Engineer: The target is a nucleotide kinase from a Bacteroidota bacterium, possibly just one domain of it, and the binder is a 65-residue minibinder.

Target sequence: MEAHPVFFITGETRSGKTTALRSVIGNLPDYTGRLKGWTTPALYERNRHTGYDLEFIGENHSLPFCRKEATEGWIKLGRFWFNPGTMQEGYGILGSATPETTSLIVIDEIGPFDLTGKLWGPFLNHRQTYAGIYLLLVVRTALLEKVWHQWHLSPLAIWDPAQEPEKEIRFLEILKSCIRSN

Starting binder: MTAKQRRLLFYIEFFLAYAEDFSKMPPRVLRRYGFSDEDIELVKNAKELSDEEKEAISRRVFGGE

Here is the predicted structure of the unmutated complex.
Amino acid sequence: MEAHPVFFITGETRSGKTTALRSVIGNLPDYTGRLKGWTTPALYERNRHTGYDLEFIGENHSLPFCRKEATEGWIKLGRFWFNPGTMQEGYGILGSATPETTSLIVIDEIGPFDLTGKLWGPFLNHRQTYAGIYLLLVVRTALLEKVWHQWHLSPLAIWDPAQEPEKEIRFLEILKSCIRSN
Amino acid sequence: MTAKQRRLLFYIEFFLAYAEDFSKMPPRVLRRYGFSDEDIELVKNAKELSDEEKEAISRRVFGGE
């Protein structure tokens, strides 16, 4: 089984990976109709981190993904309560992707729970569902090797925006050389 | 694989991953997610659901049947 092509944005927790991802997406306006997925902005109240939203690419809306505060009907994973409705929306978007309509699936972020089969891990486990479609995954540096091996991925580019901010242009060049415009 | 087939596949995996969590939710919340009263009974009373039961529930709740 051949390794699946992937782009990585990596770095430490809260090192600006989501901001860098938003910048990459913002520099792909002629490709937006062929991107599916989301960024995951952090939320703060009075400088206290309270959770994350999923911000869907090309859809101009966000949904609450997880919160530190307990919420009825949500699922506790570690220190956060996760919204099943938002996860269902995420899977709906992933299920709509085909090689004919989608060049790149963007997932911010793949982390320890995904590696154990929670959150978005089930999507990555089903390789046939993203066959012929490039992946862009946001992953903490410490988890890169685990993610690589678990899902048999082949990185086309790895970019740590905190360590190498000047390499955004090169990262974009490689992306554009692979994916199709609108 | 069609978009409907992919969605169903992911909904089965989603339910499988969180069946215990759903079993702890109030019936009112499960109904909001689309569970029928019959499905709620299965989820809350079964210690372990068979693959066939999980597929059936997923089809009803997420597949629109």

What does the site look like?

Analyst: Nothing here comes from an assay; structures and binding effects alike are computed. The binder's first helix lies across a largely nonpolar target surface that includes I75, M87, Y91, L94 and F123. Its second helix meets the target loop carrying E72 and G73. Each mutant is compared with the incumbent, the best design so far.

Engineer: Would M25→F + F62→V bind any differently from the starting design?

Analyst: Yes, far more weakly, by prediction. Binder M25, in a loop, rests on target G73 and I75, while F62, in the fourth helix, touches target Q88. The mutant has no reliable placement, and neither swap can be blamed separately.

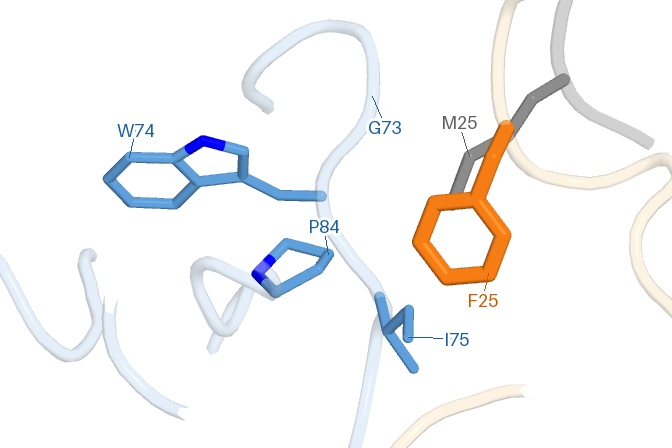
M25→F overlaid on the earlier pose near target G73, W74, I75 and P84, with the old side chain gray, the new one orange and target residues blue. In every panel, a dashed line is a polar contact in that particular model; only those that persist from model to model count as bonds in the text.

Engineer: Should I expect R6→H + F10→K to boost binding?

Analyst: No, expect a steep decline. In the first helix, R6 hydrogen-bonds to the backbone of target G95 and A97, and F10 nestles among target residues including Y91, L94 and F123. Burying a charged lysine there is plausibly costly, though no dependable complex emerges to show it.

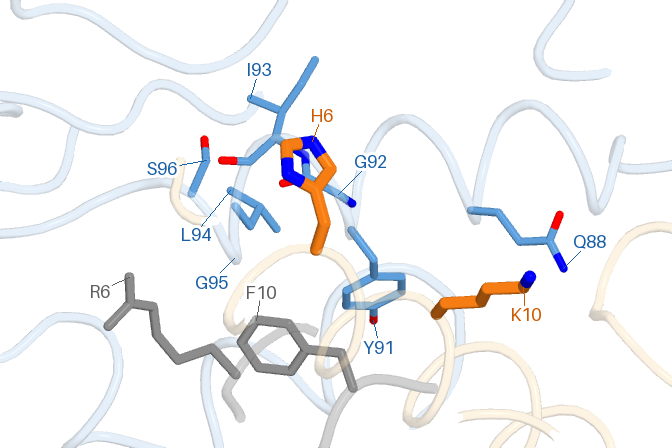
R6→H + F10→K overlaid on the earlier pose, near target Y91, L94 and G95.

Engineer: Does the Y33→R mutant bind more tightly than the incumbent?

Analyst: Yes, it is predicted to, and it becomes the incumbent. This second-helix position gives up a hydrogen bond to the backbone of target G73 but stays against P84. Elsewhere, binder F14 gains target Y91, and binder P26 gains target E72. Those additions may outweigh the lost bond.

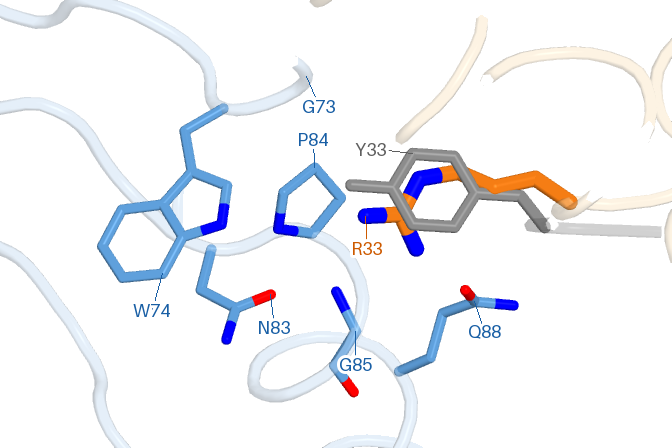
Y33→R near target G73, W74, N83 and P84.

Engineer: If the binder carried F10→L + M25→F, would binding get stronger?

Analyst: No, it is expected to weaken greatly. The side chain facing target Y91 and F123 shrinks, while a rigid ring replaces flexible methionine beside target G73 and I75. The mutant's position is too uncertain to reveal new contacts.

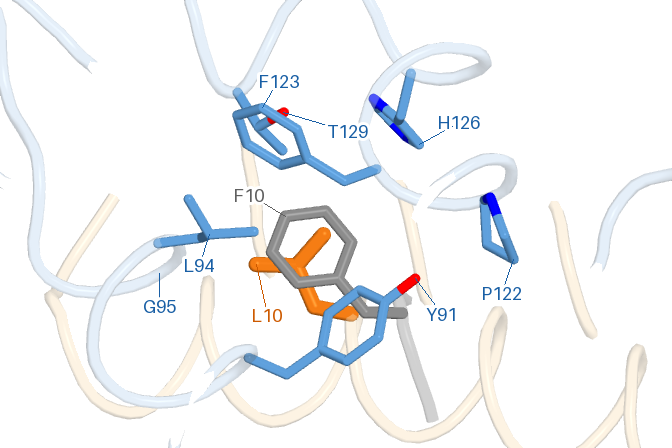
F10→L near target Y91, L94 and F123.

Engineer: Would an E13→P mutant lose grip on the target?

Analyst: Yes, its modelled grip loosens sharply. Proline still touches target P122 and H126 but lacks glutamate's hydrogen bond to H126. Having no backbone amide hydrogen, it may also distort the first helix, which would fit the contacts lost or shifted at binder R6, R7 and L9.

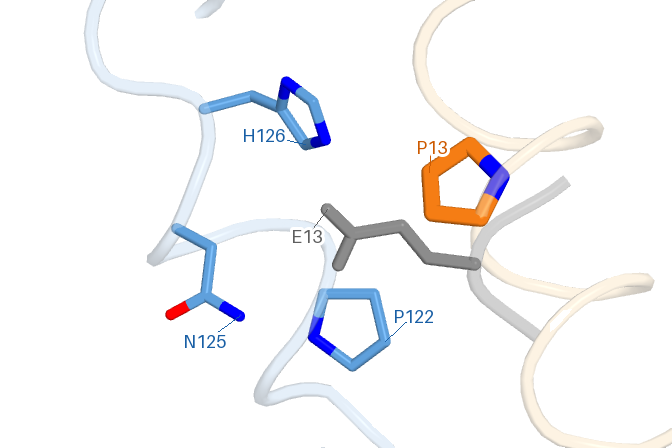
E13→P near target P122, N125 and H126.

Engineer: Would Y18→F + M25→F change how well the binder holds on?

Analyst: Yes, predicted binding is much weaker, with no trustworthy bound arrangement. First-helix Y18 lies against target I75, L77, M87 and K118 and hydrogen-bonds to the backbone of L119. Removing its hydroxyl presumably forfeits that bond, but the accompanying M25→F could also be responsible.

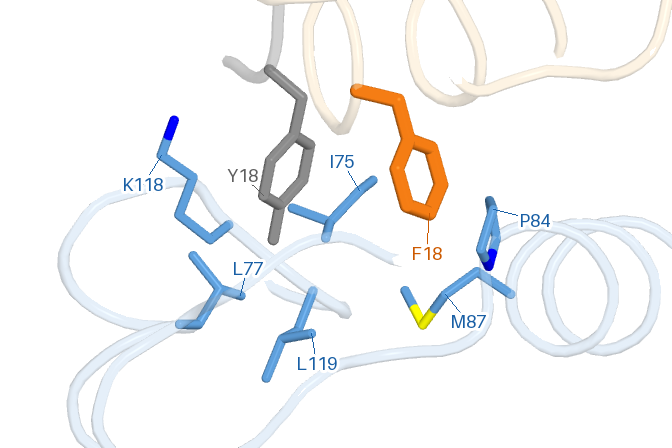
Y18→F near target I75, M87, K118 and L119.

Engineer: Should I expect a boost from F10→L alone?

Analyst: No, expect a large drop. Leucine keeps target Y91, L94, F123 and T129 but no longer reaches G95. Binder R6 also loses its hydrogen bond to that glycine, and binder R7 and E13 part from target G92 and P122, respectively. In this background, the smaller side chain seems to unsettle its neighbours.

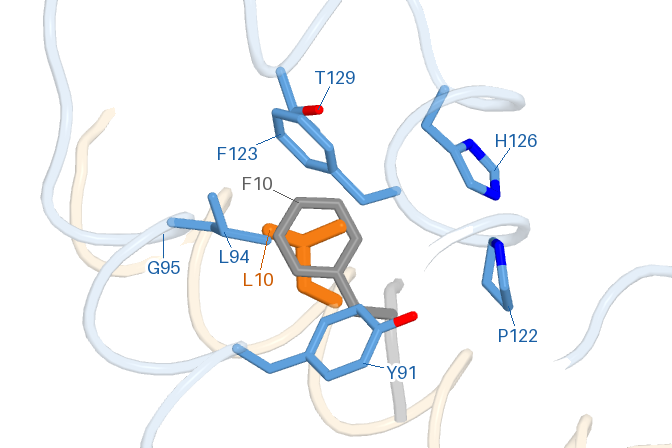
F10→L near target Y91, G95, P122 and T129.

Engineer: Does L8→A + F10→L bind more tightly than the incumbent?

Analyst: No, computed binding is far weaker. Position 8, in the first helix, has no lasting target contact with either side chain. L10 again misses target G95, and binder R6 again loses its bond there. Binder F22 picks up target I75 and P84, apparently too little to compensate.

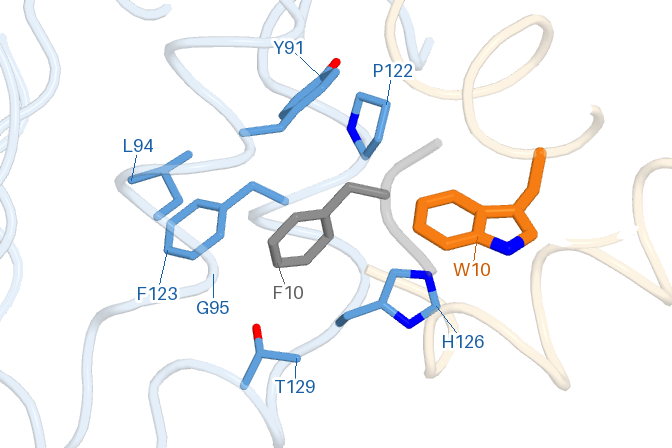
L8→A + F10→L, with target Y91, L94, G95 and F123.

Engineer: If the binder carried F10→W + K44→E, would binding strengthen?

Analyst: No, it is predicted to weaken severely, and the mutant cannot be placed with confidence. Tryptophan may be too bulky for the spot F10 occupies by target Y91 and F123. Third-helix K44 makes no consistent target contact, but its charge reversal could contribute. This mutant actually precedes L8→A + F10→L, and both face the same incumbent.

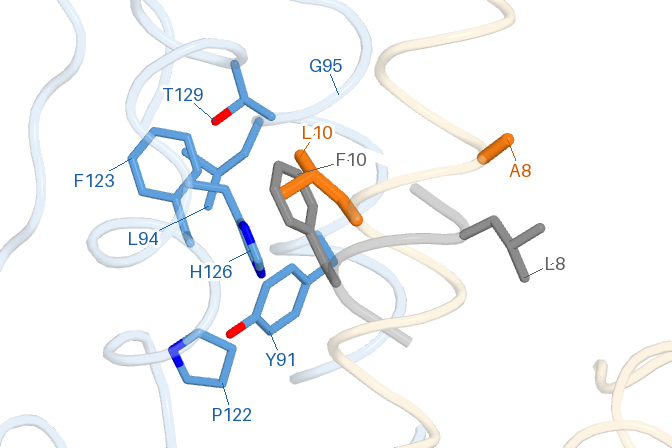
F10→L and L8→A near target Y91, F123, H126 and T129.

Engineer: Would an L8→A + L42→K mutant lose grip?

Analyst: No, its predicted grip tightens, so both swaps join Y33→R in the incumbent. Neither position 8 nor third-helix position 42 steadily touches the target, before or after. The contacts don't explain this gain.

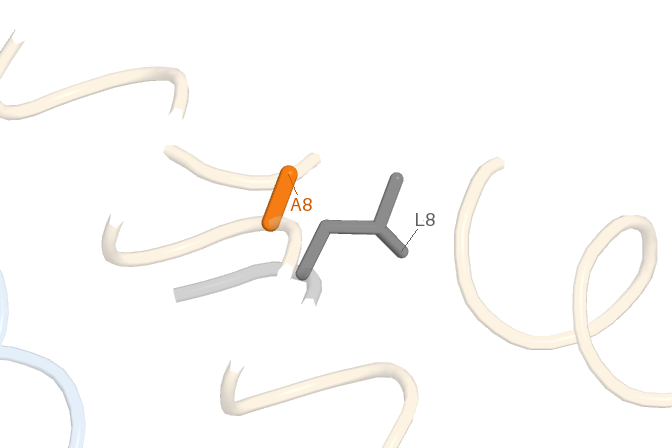
L8→A, with no target residue close enough to draw.

Engineer: Would Y18→F + R33→M bind any differently from that incumbent?

Analyst: Yes, far more weakly in the prediction. F18 keeps target I75, L77 and K118 but loses M87 and the hydrogen bond to L119. M33 touches target P84 as arginine does, while binder R6 loses its bond to target A97. The missing hydroxyl is a plausible cause, though its effect isn't isolated.

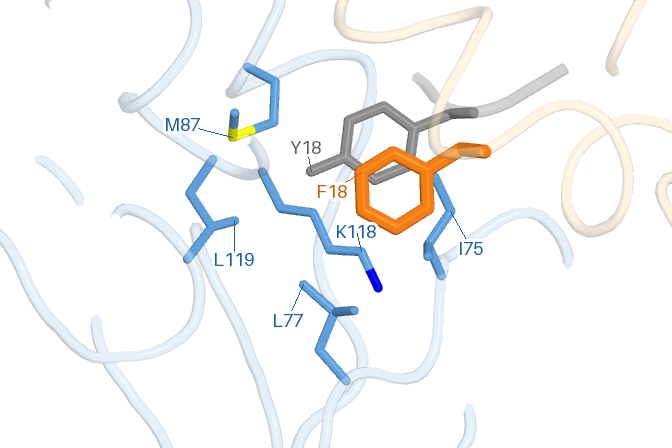
Y18→F near target I75, L77, M87, K118 and L119.

Engineer: Should I expect D21→L to improve binding?

Analyst: No, expect a heavy decline. First-helix D21 sits against target I75, so leucine might seem a natural partner, yet the mutant finds no convincing placement. That contact doesn't explain the loss; perhaps aspartate suits a partly exposed position.

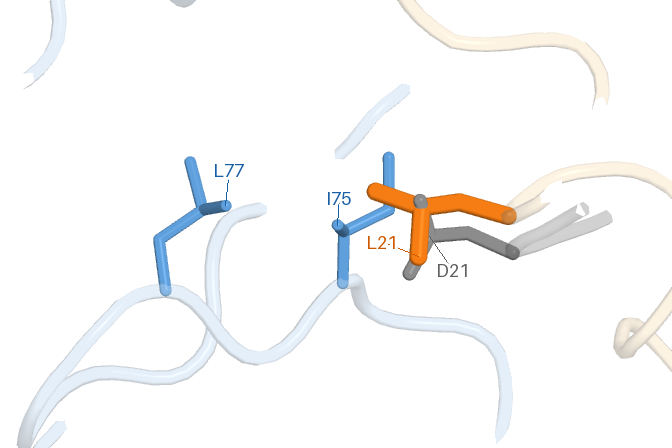
D21→L near target I75 and L77.

Engineer: Does Q5→E + F10→L bind more tightly than the incumbent?

Analyst: Yes, tighter binding is predicted, and both swaps carry forward. First-helix position 5 has no stable target contact either way, and L10 again keeps its nonpolar partners but loses target G95. Binder M1, F14 and F22 gain target Q128, Q88 and P84, respectively, although binder R6 loses its bond to target A97. Given leucine's earlier showings, context seems decisive. E5, the inherited K42, or both may make the difference.

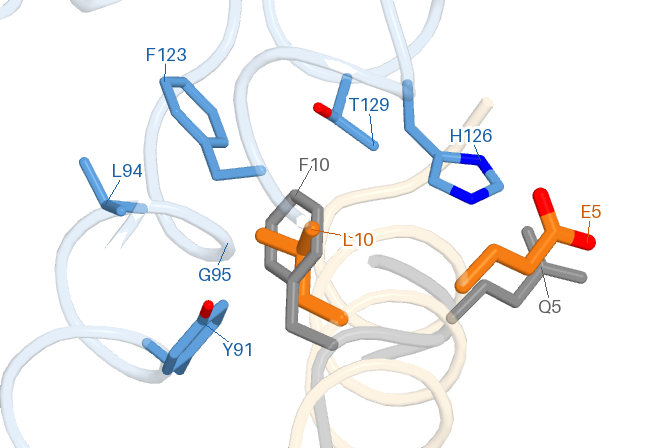
Q5→E + F10→L, with target Y91, L94, F123 and T129.

Engineer: If the binder carried F22→N + P26→K, would binding get stronger?

Analyst: No, modelled binding falls a long way. F22, in the first helix, leans on target P84, and P26, in the following loop, on target E72. Neither replacement holds a contact. Binder K24 newly engages target G73 and W74, which seemingly cannot offset the lost packing.

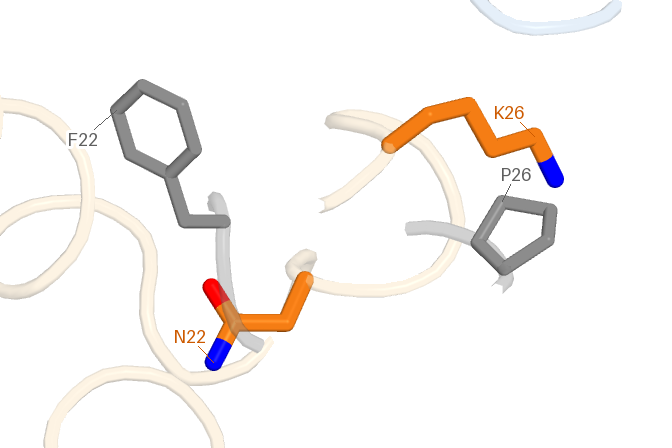
F22→N + P26→K, with the old binder overlaid on the new pose and no target residue close enough to draw.

Engineer: Would an M1→F + F22→H mutant lose grip?

Analyst: Yes, its grip is expected to loosen greatly. The binder's terminal M1 touches target Q128, and F22 touches target P84. The more polar histidine may suit that proline less well, but without a credible complex the cause stays open.

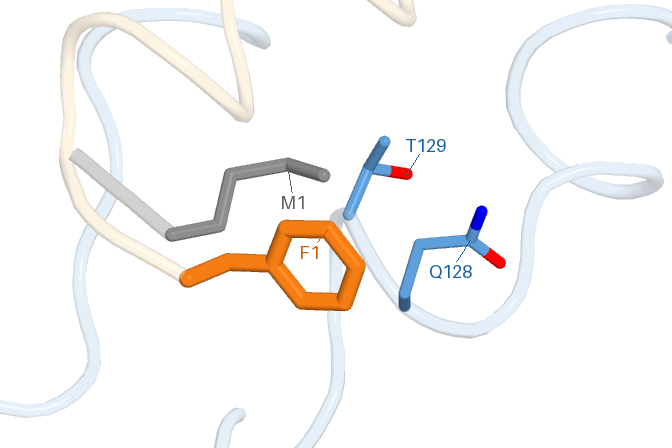
M1→F near target Q128 and T129.

Engineer: Would F22→I + R33→Y bind any differently from the incumbent?

Analyst: Yes, much more weakly, as computed. I22 loses target P84, and binder F14 loses target Q88. Y33 keeps P84 and restores the backbone hydrogen bond to target G73, but it also undoes an earlier favorable swap, so both changes may contribute.

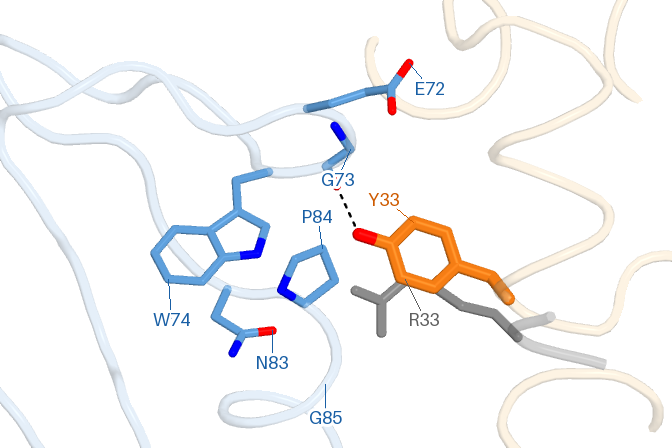
R33→Y near target E72, G73, W74 and P84.

Engineer: Which design comes out best overall?

Analyst: The one carrying Q5→E + L8→A + F10→L + Y33→R + L42→K. It is predicted to bind far better than the start, with a confidently modelled interface.

Final binder: MTAKERRALLYIEFFLAYAEDFSKMPPRVLRRRGFSDEDIEKVKNAKELSDEEKEAISRRVFGGE

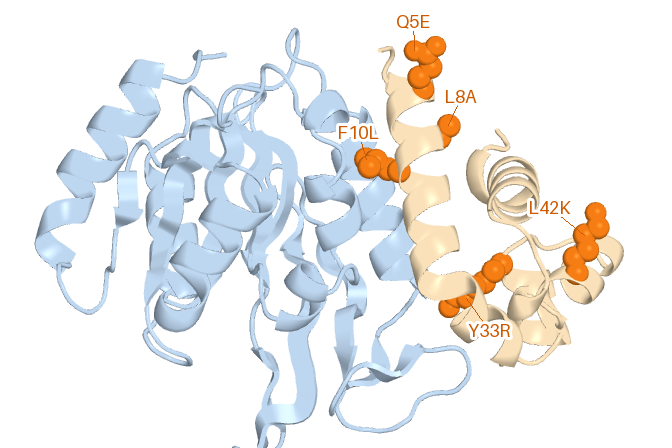
The whole final complex, with the target pale blue, the binder pale orange and side chains that differ from the start as orange spheres.

Engineer: What does this target want from a binder?

Analyst: The predictions favor a first helix with a hydrophobic face: L10 against target Y91, L94 and F123, aromatic Y11 and F14 around target Q88 and Y91, and Y18 and F22 by target I75 and P84. Polar links flank that face, from binder E13 to target H126, from binder Y18 to the backbone of target L119, and through a salt bridge from binder R28 to target E72.

They prefer arginine to tyrosine at binder position 33, and aspartate to leucine at 21. Position 10 takes phenylalanine or leucine, but leucine comes out ahead only alongside E5, A8 and K42, so residues outside the interface appear to matter too.

They argue against proline at 13. Less certainly, because those swaps come in pairs, they also disfavor lysine or tryptophan at 10, phenylalanine at 18 or 25, and replacing F22.